Supplementary Note: Residue-by-residue substitutions in a three-helix minibinder against ribosome modulation factor

The binder covers a mostly helical surface of the target that combines exposed aromatic rings, a cluster of acidic side chains and a few basic ones. The target is ribosome modulation factor from Burkholderiaceae, a protein associated with ribosome inactivation in bacteria. Every structure, contact and outcome described here is computed; none has been measured, and whether any of these designs really binds is unknown.

Target sequence: MDNNGDYWEYIAAEARQAVMQGRSKEDCPYPAGSREAWLWAEEYEVARLAPYFQAGSEAAQNGISWTACPSLPEDMRARWLLGWDYESGELQFAAFRKIEISGRTDMLIA

Starting binder sequence: MIKEIYEKYGTVIEKAIKNNTPEEAKSFLRIIREEVLYIYPLTKSEKAEVHDMFFYFYQKIKALEN

Here is the predicted structure of the unmutated complex.
Amino acid sequence: MDNNGDYWEYIAAEARQAVMQGRSKEDCPYPAGSREAWLWAEEYEVARLAPYFQAGSEAAQNGISWTACPSLPEDMRARWLLGWDYESGELQFAAFRKIEISGRTDMLIA
Amino acid sequence: MIKEIYEKYGTVIEKAIKNNTPEEAKSFLRIIREEVLYIYPLTKSEKAEVHDMFFYFYQKIKALEN
Repeated sequence: MDNNGDYWEYIAAEARQAVMQGRSKEDCPYPAGSREAWLWAEEYEVARLAPYFQAGSEAAQNGISWTACPSLPEDMRARWLLGWDYESGELQFAAFRKIEISGRTDMLIA
Repeated sequence: MIKEIYEKYGTVIEKAIKNNTPEEAKSFLRIIREEVLYIYPLTKSEKAEVHDMFFYFYQKIKALEN
């Protein structure tokens, strides 16, 4: 077993399972402040938002413009646009996302 | 590959920490980690290194809270 990599994958899988079971993010089994609690929480959010990423990706696969993104809460919309952007290969929203997160236009130069 | 990731994203993360509230910086960090894990074809060992890198930045943000 690749001990460190396997350990992190186990924690990520637990978080995904909690989302699939409809459990609260408050059900984290690790001590507050631990590395494990941090990764669990991060992977919980990835899993919670994954359907929106997938929907954006599928829209791009079907030739649907990103302007057709449905009205969604901010985090879900950001995930839809990210999935669309990565599937289309445009990488437009990687730059847009940097602006949206940082509030600074100098992050677009890359 | 981890060096390349750190070089590309480290500066952006430091700017986010500097220019935003801790809560905003944590949200930014979460999204960038997910981007890195999606873009790069990482082995299991390399993913672990990425998690460690992002936990390092998370701890920097936590140190700025009260």

In the starting model, helices 2 and 3 of the binder make the contacts. Binder residues Phe54, Phe55 and Tyr58 lie against the target's Trp38, as does Arg33, which also forms a salt bridge with target Glu43. Binder Arg30 pairs with target Glu42, Glu34 with target Arg79, Lys44 with target Asp6, and Asp52 with target Arg35. Binder Tyr38 rests on target Phe53 and Tyr86. Each round below changes the working design, meaning the best design so far, and is compared with it.

1. The first round combines R33L + F55Y, on helices 2 and 3. The double variant is predicted to bind far more weakly, and the working design is unchanged. Before the change, Arg33 lies on target Trp38 and pairs with Glu43, while Phe55 covers target Arg35 and Trp38. Afterwards the model finds no reliable placement for the binder. Leucine cannot replace arginine's charge opposite Glu43, which may contribute, but the two substitutions are not separated.

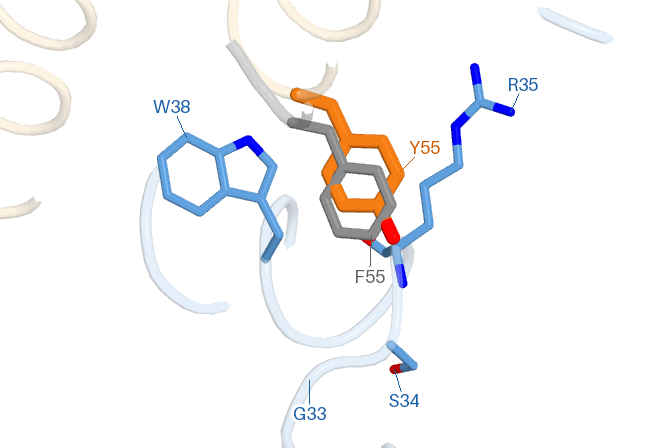
Close-up of F55Y, with the old side chain in gray, the new one in orange and the target's Gly33, Ser34, Arg35 and Trp38 in blue. These views use one predicted model apiece and draw its polar contacts as dashes; a bond that most other predictions lack is treated as absent in the text.

2. F28Q + F54L is tried next, on helices 2 and 3. Predicted affinity is lower, so the working design stays. Residue 28 has no steady target contact before or after, and Leu54 still rests on target Trp38, as Phe54 did. The binder shifts, however: His51 gains contact with Trp38, while Arg33 loses it and Lys44 no longer packs against target Asp6. Leucine offers Trp38 no aromatic ring, a possible cost, though F28Q may also matter.

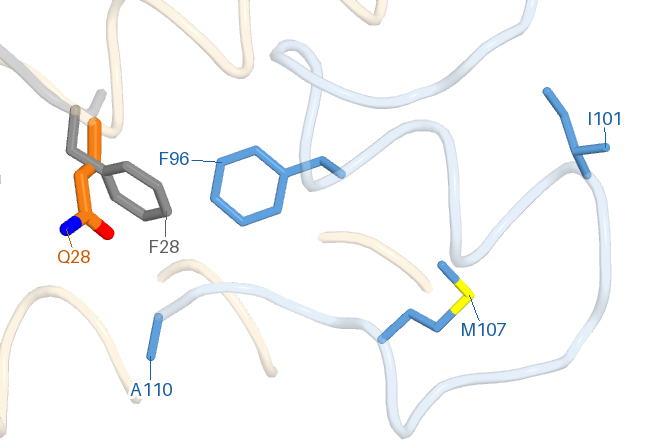
Close-up of F28Q, with the target's Phe96, Ile101, Met107 and Ala110.

3. A48G trims a helix 3 side chain to a single hydrogen. The prediction is essentially level with the working design, which is kept. Ala48 packs on target Asn4; Gly48 only grazes Asn4, Gly5 and Trp8. The methyl group is small, so its removal probably costs little.

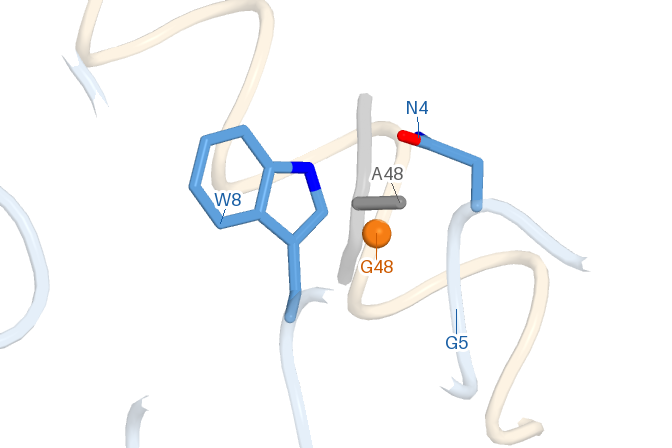
Close-up of A48G, with the target's Asn4, Gly5 and Trp8.

4. E35Q replaces an acid on helix 2 with its neutral amide. Predicted affinity barely moves, and the substitution is not carried forward. Glu35 packs on target Tyr86 and hydrogen-bonds to it; Gln35 gives up both contacts and lies on target Leu82 instead. The exchange suggests that the hydrogen bond to Tyr86 contributes little to the prediction.

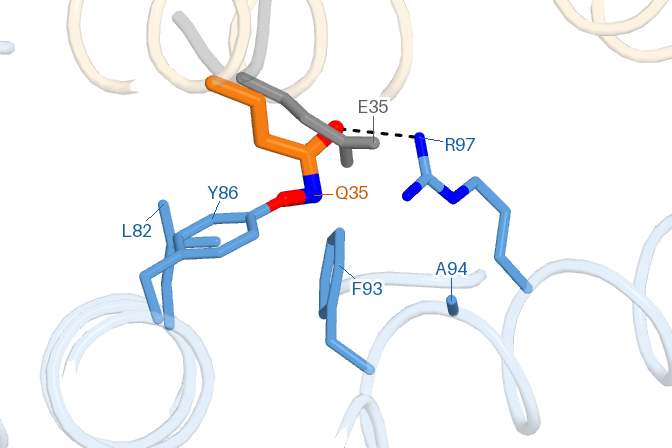
Close-up of E35Q, with the target's Leu82, Tyr86, Phe93, Ala94 and Arg97.

5. Four substitutions arrive together: I31Y + I32D on helix 2 and F54Y + Y58Q on helix 3. This variant is predicted to bind much worse, leaving the working design in place. Tyr31 moves onto target Arg97, where Ile31 had only brushed Arg79, and residue 32 touches nothing steadily in either version. Tyr54 and Gln58 both remain on target Trp38. The pose shifts, with Tyr38 losing target Phe53 and Lys44 losing Glu9. Swapping an aromatic ring for a polar amide at position 58 may hurt, but no single change can be blamed.

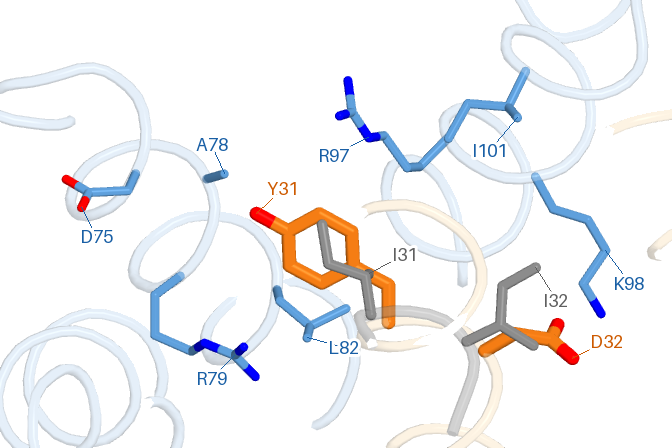
Close-up of I31Y + I32D, with the target's Asp75, Ala78, Arg79, Leu82, Arg97, Lys98 and Ile101.

6. A16L + R30S enlarges a side chain on helix 1 and shortens one on helix 2. The pair is predicted to bind more tightly and becomes the working design. Leu16 makes light contact with target Ile109, where Ala16 had none. Arg30 had packed on target Glu42 and Glu45 and paired with Glu42; Ser30 keeps only a hydrogen bond to Glu42. Meanwhile Arg33 gains a salt bridge with Glu42, and Ile39 settles on target Tyr86. Removing one arginine may free Glu42 to pair with the other, although the share owed to A16L is unknown.

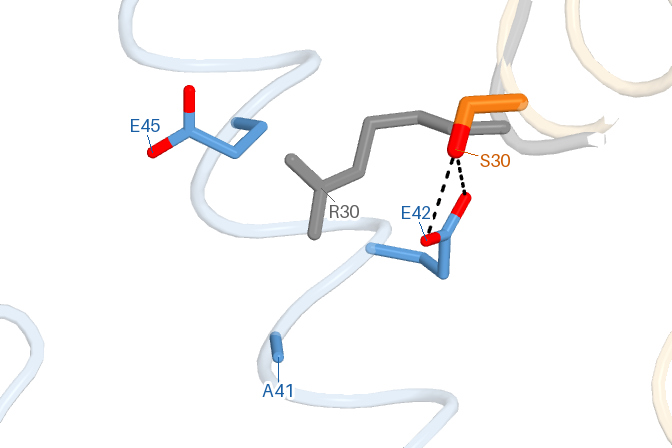
Close-up of R30S, with the target's Ala41, Glu42 and Glu45.

7. I32V removes one carbon from a helix 2 side chain. Predicted binding is about the same, and the working design keeps Ile32. That isoleucine only brushes target Ala95, and Val32 has no steady contact. The pose shifts slightly in register with the target, and Tyr9 loses target Phe96. With so little contact at stake, a small effect is unsurprising.

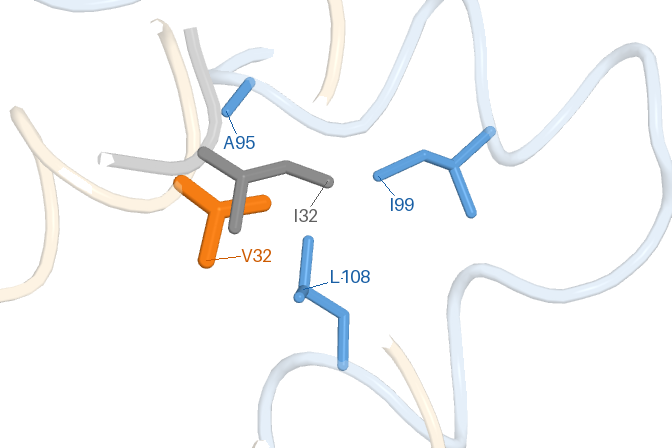
Close-up of I32V, with the target's Ala95, Ile99 and Leu108.

8. K44Y + Y58L changes both ends of the helix 3 contact surface. Predicted affinity falls sharply, and the substitutions are dropped. Lys44 packs on target Gly5 and Glu9 and forms a salt bridge with Asp6; Tyr58 lies on target Trp38. With both replaced, the binder has no dependable modelled position. Tyrosine lacks the positive charge that Lys44 presents to Asp6, a likely part of the loss, but Y58L could be equally responsible.

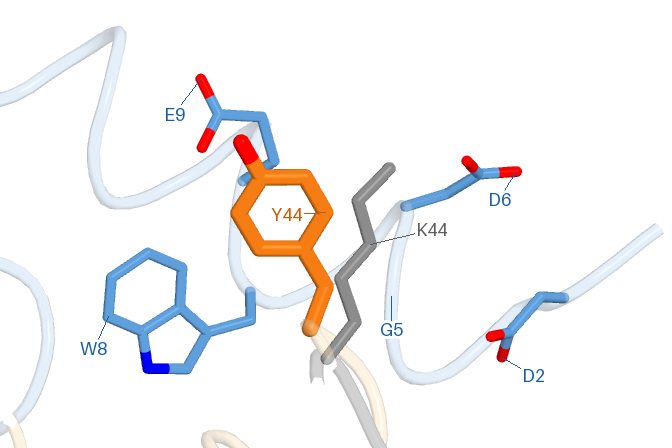
Close-up of K44Y, with the target's Asp2, Gly5, Asp6, Trp8 and Glu9.

9. E35M puts a nonpolar side chain at position 35 of helix 2. It is predicted to bind better than the working design and replaces it. Glu35 had packed on target Tyr86 and Ala94, with its side chain hydrogen-bonded to Tyr86 and to the backbone of Ala95. Met35 surrenders these and packs on target Leu82 and Gln92. The pose shifts; Ile31 gains target Ala78, while Tyr9 loses Phe96. As the only substitution, E35M earns the credit, perhaps because methionine suits nonpolar Leu82 better than a charged group does.

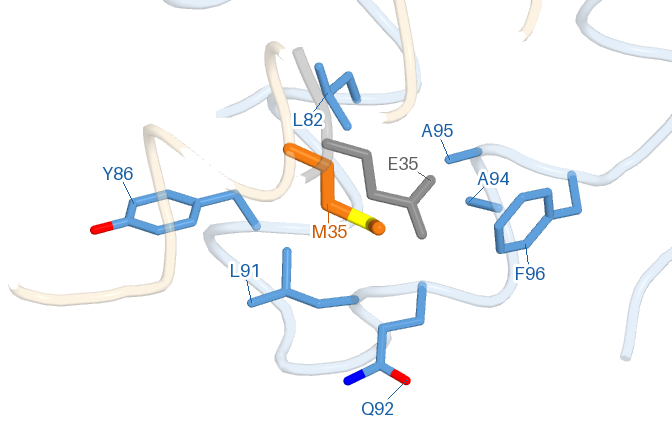
Close-up of E35M, with the target's Leu82, Tyr86, Leu91, Gln92, Ala94, Ala95 and Phe96.

10. H51N swaps the helix 3 histidine for a smaller polar residue. The predicted result is nearly unchanged, and His51 stays in the working design. His51 packs on target Trp8 and Leu39; Asn51 turns up against target Trp38 instead. Lys44 also loses its packing on Asp6. These exchanges appear to balance, though the contacts do not show why.

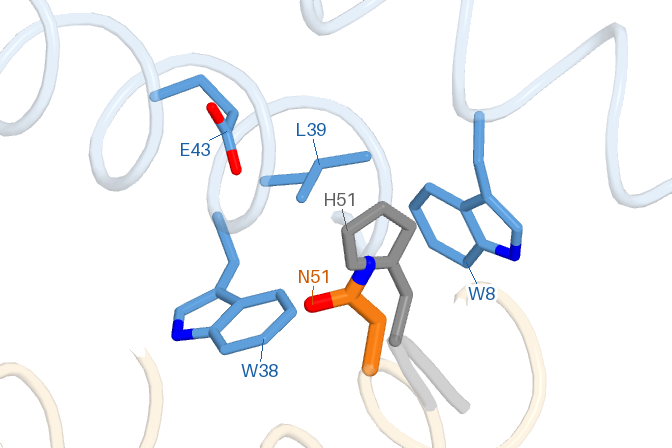
Close-up of H51N, with the target's Trp8, Trp38, Leu39 and Glu43.

11. E34Y exchanges a helix 2 acid for a large aromatic. It is predicted to bind more weakly, so Glu34 is retained. Glu34 packs on target Val46 and forms a salt bridge with Arg79. Tyr34 touches more of the target, namely Val46, Phe53, Arg79 and Leu82, and Tyr9 regains Phe96, but Ile31 loses Ala78 and Ala48 loses Trp8. The wider contact apparently does not repay the lost charge pairing with Arg79.

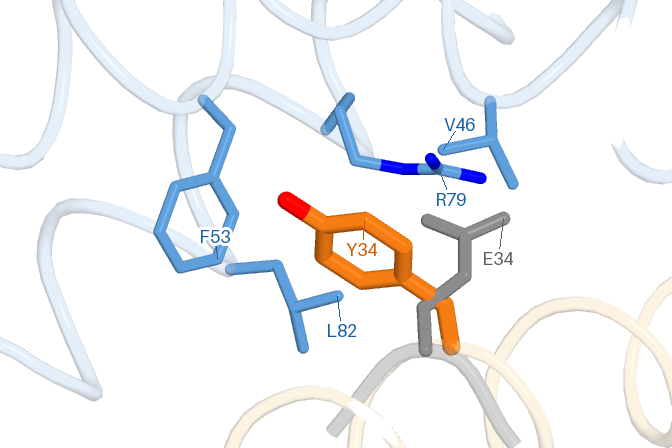
Close-up of E34Y, with the target's Val46, Phe53, Arg79 and Leu82.

12. Y9F + E24L + S30R + F55L touches all three helices. The combination is predicted to bind far worse, and none of it is kept. Tyr9 and Glu24 have no steady target contact beforehand, Ser30 hydrogen-bonds to target Glu42, and Phe55 covers target Arg35 and Trp38. In the variant, the binder's placement cannot be modelled with confidence. Losing an aromatic ring beside Trp38 may be one cause, but the four changes remain entangled.

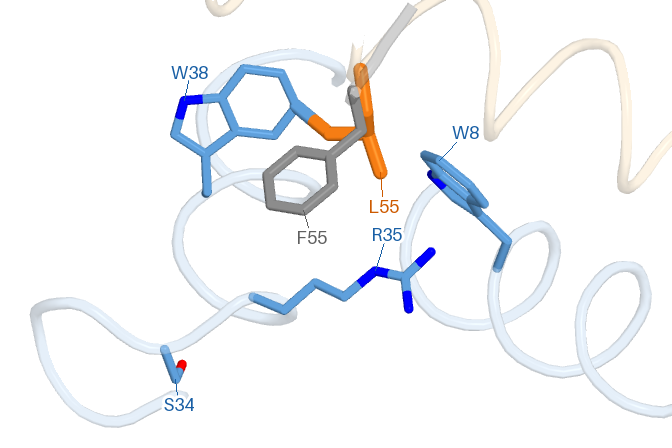
Close-up of F55L, with the target's Trp8, Ser34, Arg35 and Trp38.

13. A48G + F55W shrinks one helix 3 side chain and enlarges another. Predicted affinity is about equal, and the working design remains as it was. Ala48 packs on target Trp8; in the variant, the backbone of Gly48 hydrogen-bonds to Trp8. Trp55 retains Phe55's contacts with target Arg35 and Trp38 and adds Ser34. Keeping an aromatic ring at position 55 may explain why the interface survives, though small opposing effects could be hidden.

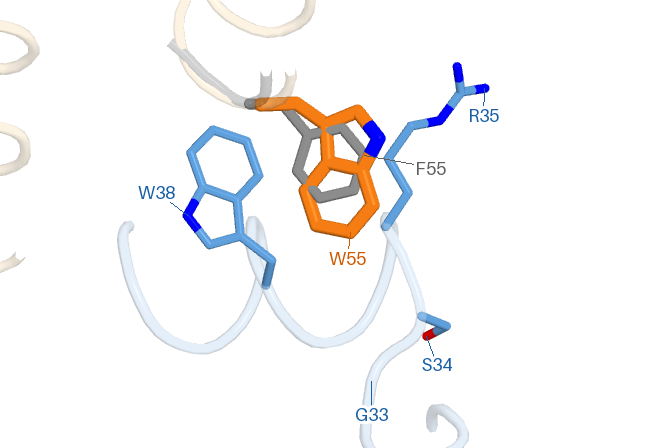
Close-up of F55W, with the target's Gly33, Ser34, Arg35 and Trp38.

14. S30G + E34R alters two helix 2 positions. The prediction is much weaker binding, and both substitutions are rejected. Gly30 barely reaches target Glu42, to which Ser30 had hydrogen-bonded. Arg34 still packs on target Val46, but now sets a positive charge near Arg79 where Glu34 had formed a salt bridge. The pose shifts and Ile31 loses Ala78. Repulsion between the two arginines is a plausible contributor, with S30G's part unresolved.

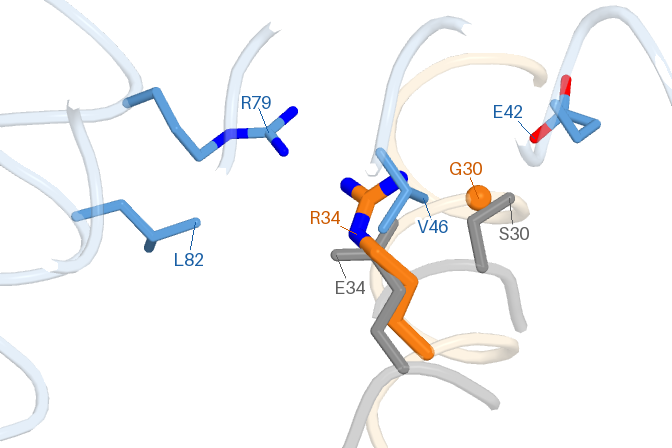
Close-up of S30G + E34R, with the target's Glu42, Val46, Arg79 and Leu82.

15. F55P places a proline within helix 3. Predicted affinity is far lower, and Phe55 stays. Phe55 had packed on target Arg35 and Trp38; the proline variant yields no trustworthy pose. Proline lacks an aromatic ring and tends to disrupt helices, and either property could account for the loss.

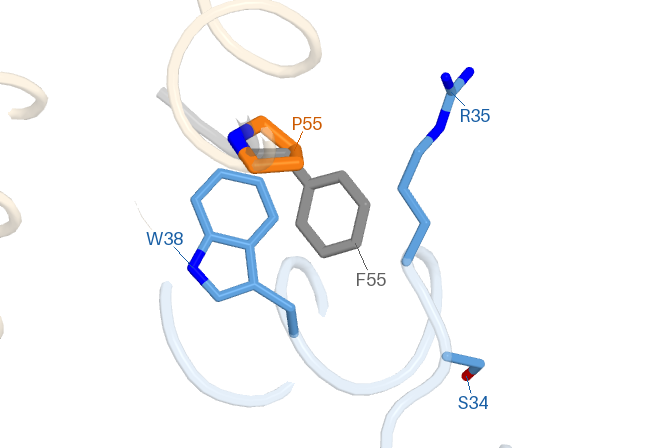
Close-up of F55P, laid onto the earlier design's pose, with the target's Ser34, Arg35 and Trp38.

16. S30K + M35Q brings a charge and an amide to helix 2. This pair is predicted to bind far more weakly, and the working design stands. Lys30 packs on target Glu42 and gains a salt bridge with Glu45, replacing Ser30's hydrogen bond to Glu42. Gln35 packs on target Tyr86, giving up Met35's contacts with Leu82 and Gln92. The pose shifts, and Ile31 and Ile32 lose Ala78 and Phe96 respectively. Exchanging methionine for a polar side chain may be costly here, but the effect of S30K is not isolated.

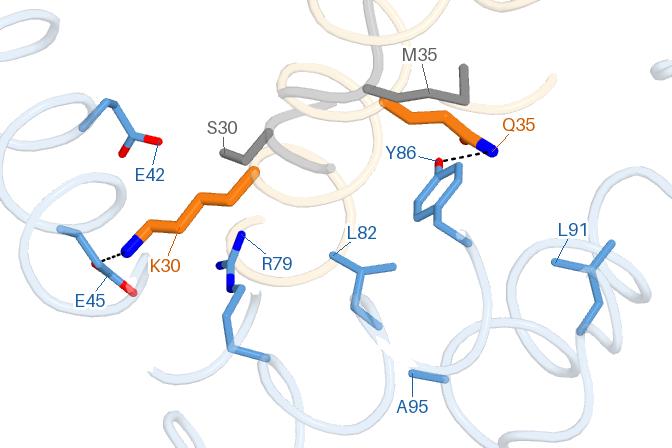
Close-up of S30K + M35Q, with the target's Glu42, Glu45, Arg79, Leu82, Tyr86, Leu91 and Ala95.

17. E34Y + M35L modifies neighboring helix 2 residues. Predicted binding is worse, and neither change is adopted. Tyr34 packs on target Val46, Phe53 and Arg79 but lacks Glu34's salt bridge with Arg79. Leu35 keeps Leu82 and exchanges Gln92 for Phe96. The pose shifts, again separating Ile31 from Ala78. The missing negative charge at position 34 fits the weaker prediction, as in round 11; what M35L does by itself remains open.

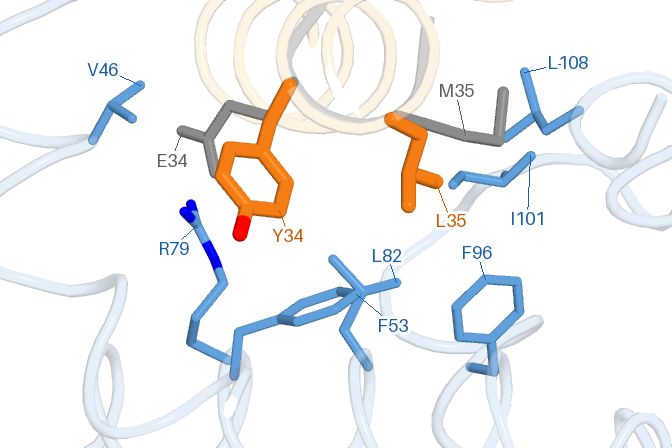
Close-up of E34Y + M35L, with the target's Val46, Phe53, Arg79, Leu82, Phe96, Ile101 and Leu108.

18. N20Q + A48W extends a loop side chain and puts a bulky ring on helix 3. The variant is predicted to bind more weakly, and the working design is unchanged. Gln20 only skims target Arg104, where Asn20 had no steady contact. Trp48 packs on target Asn4 and Trp8, adding Asn4 to Ala48's contact, yet Lys44 loses Gly5. Tryptophan's size may disturb its surroundings, but N20Q is also present.

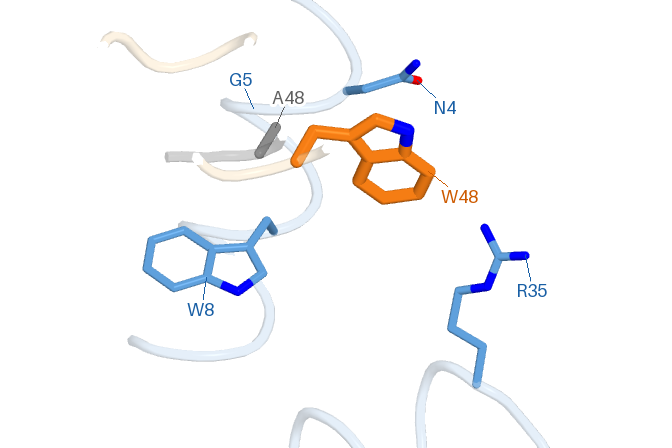
Close-up of A48W, with the target's Asn4, Gly5, Trp8 and Arg35.

19. L29N + I31L + Y38R + I39K rewrites much of helix 2. Together they are predicted to bind better, and the variant becomes the working design. Leu31 reaches target Ala78, Arg79, Leu82 and Phe96, where Ile31 had packed only on Ala78. Arg38 keeps Tyr38's contacts with target Phe53 and Tyr86, Lys39 trades packing on Leu91 for a faint touch on Tyr86, and residue 29 makes no steady contact either way. Phe28 gains Phe96, Glu34 gains Leu82 and Met35 gains Asp85. Broader nonpolar contact around Leu31 may help, but the gain belongs to the group.

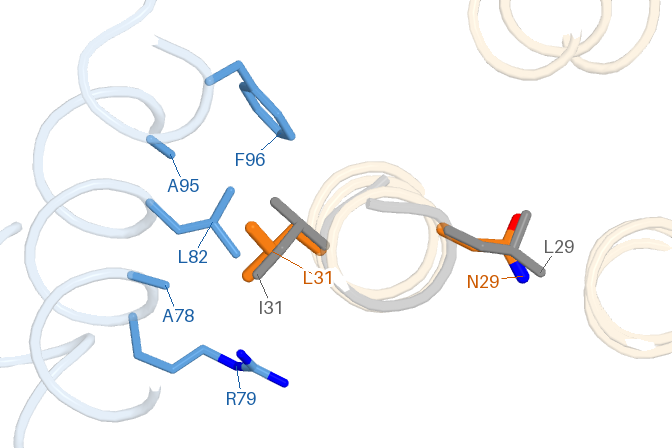
Close-up of L29N + I31L, with the target's Ala78, Arg79, Leu82, Ala95 and Phe96.

The design from round 19 is the overall best, and its predicted affinity is far higher than that of the starting design. It carries A16L, L29N, R30S, I31L, E35M, Y38R and I39K.

Final binder sequence: MIKEIYEKYGTVIEKLIKNNTPEEAKSFNSLIREMVLRKYPLTKSEKAEVHDMFFYFYQKIKALEN

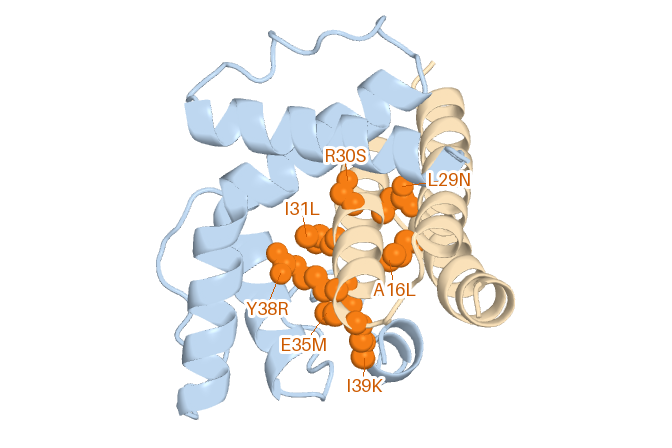
The whole final complex, with the target in pale blue, the binder in pale orange and the side chains that differ from the start as orange spheres.

What this target wants from a binder, as far as the predictions go, is aromatic cover over Trp38, charges matched to its acidic and basic residues, and nonpolar packing around Leu82. At position 55 they favor an aromatic side chain: Trp is tolerated alongside A48G, Pro fails outright, and Tyr and Leu fail only in combinations. Phe54 and Tyr58 also cover Trp38, but their replacements were never tested singly.

For charge, the predictions favor Arg33 facing Glu42 and Glu43, Lys44 facing Asp6, and Glu34 facing Arg79. The case for Glu34 is firmest, since Tyr34 is worse by itself; Arg34 does badly alongside S30G. The losses at positions 33 and 44 came with other changes. Ser30 belongs to an improved pair, while Arg, Gly and Lys there appear only in losing combinations.

Met35 is the clearest single gain; Gln brings no advantage over the original Glu, and Leu is unresolved. Leu31, Arg38 and Lys39 are favored only as part of a group. Position 48 seems best kept small, since Gly is neutral but Trp, tested with N20Q, is worse. Val32 and Asn51 change little. The main things to avoid are proline in helix 3 at position 55, positive charge near Arg79, and added bulk that gains contacts while giving up a charge pair.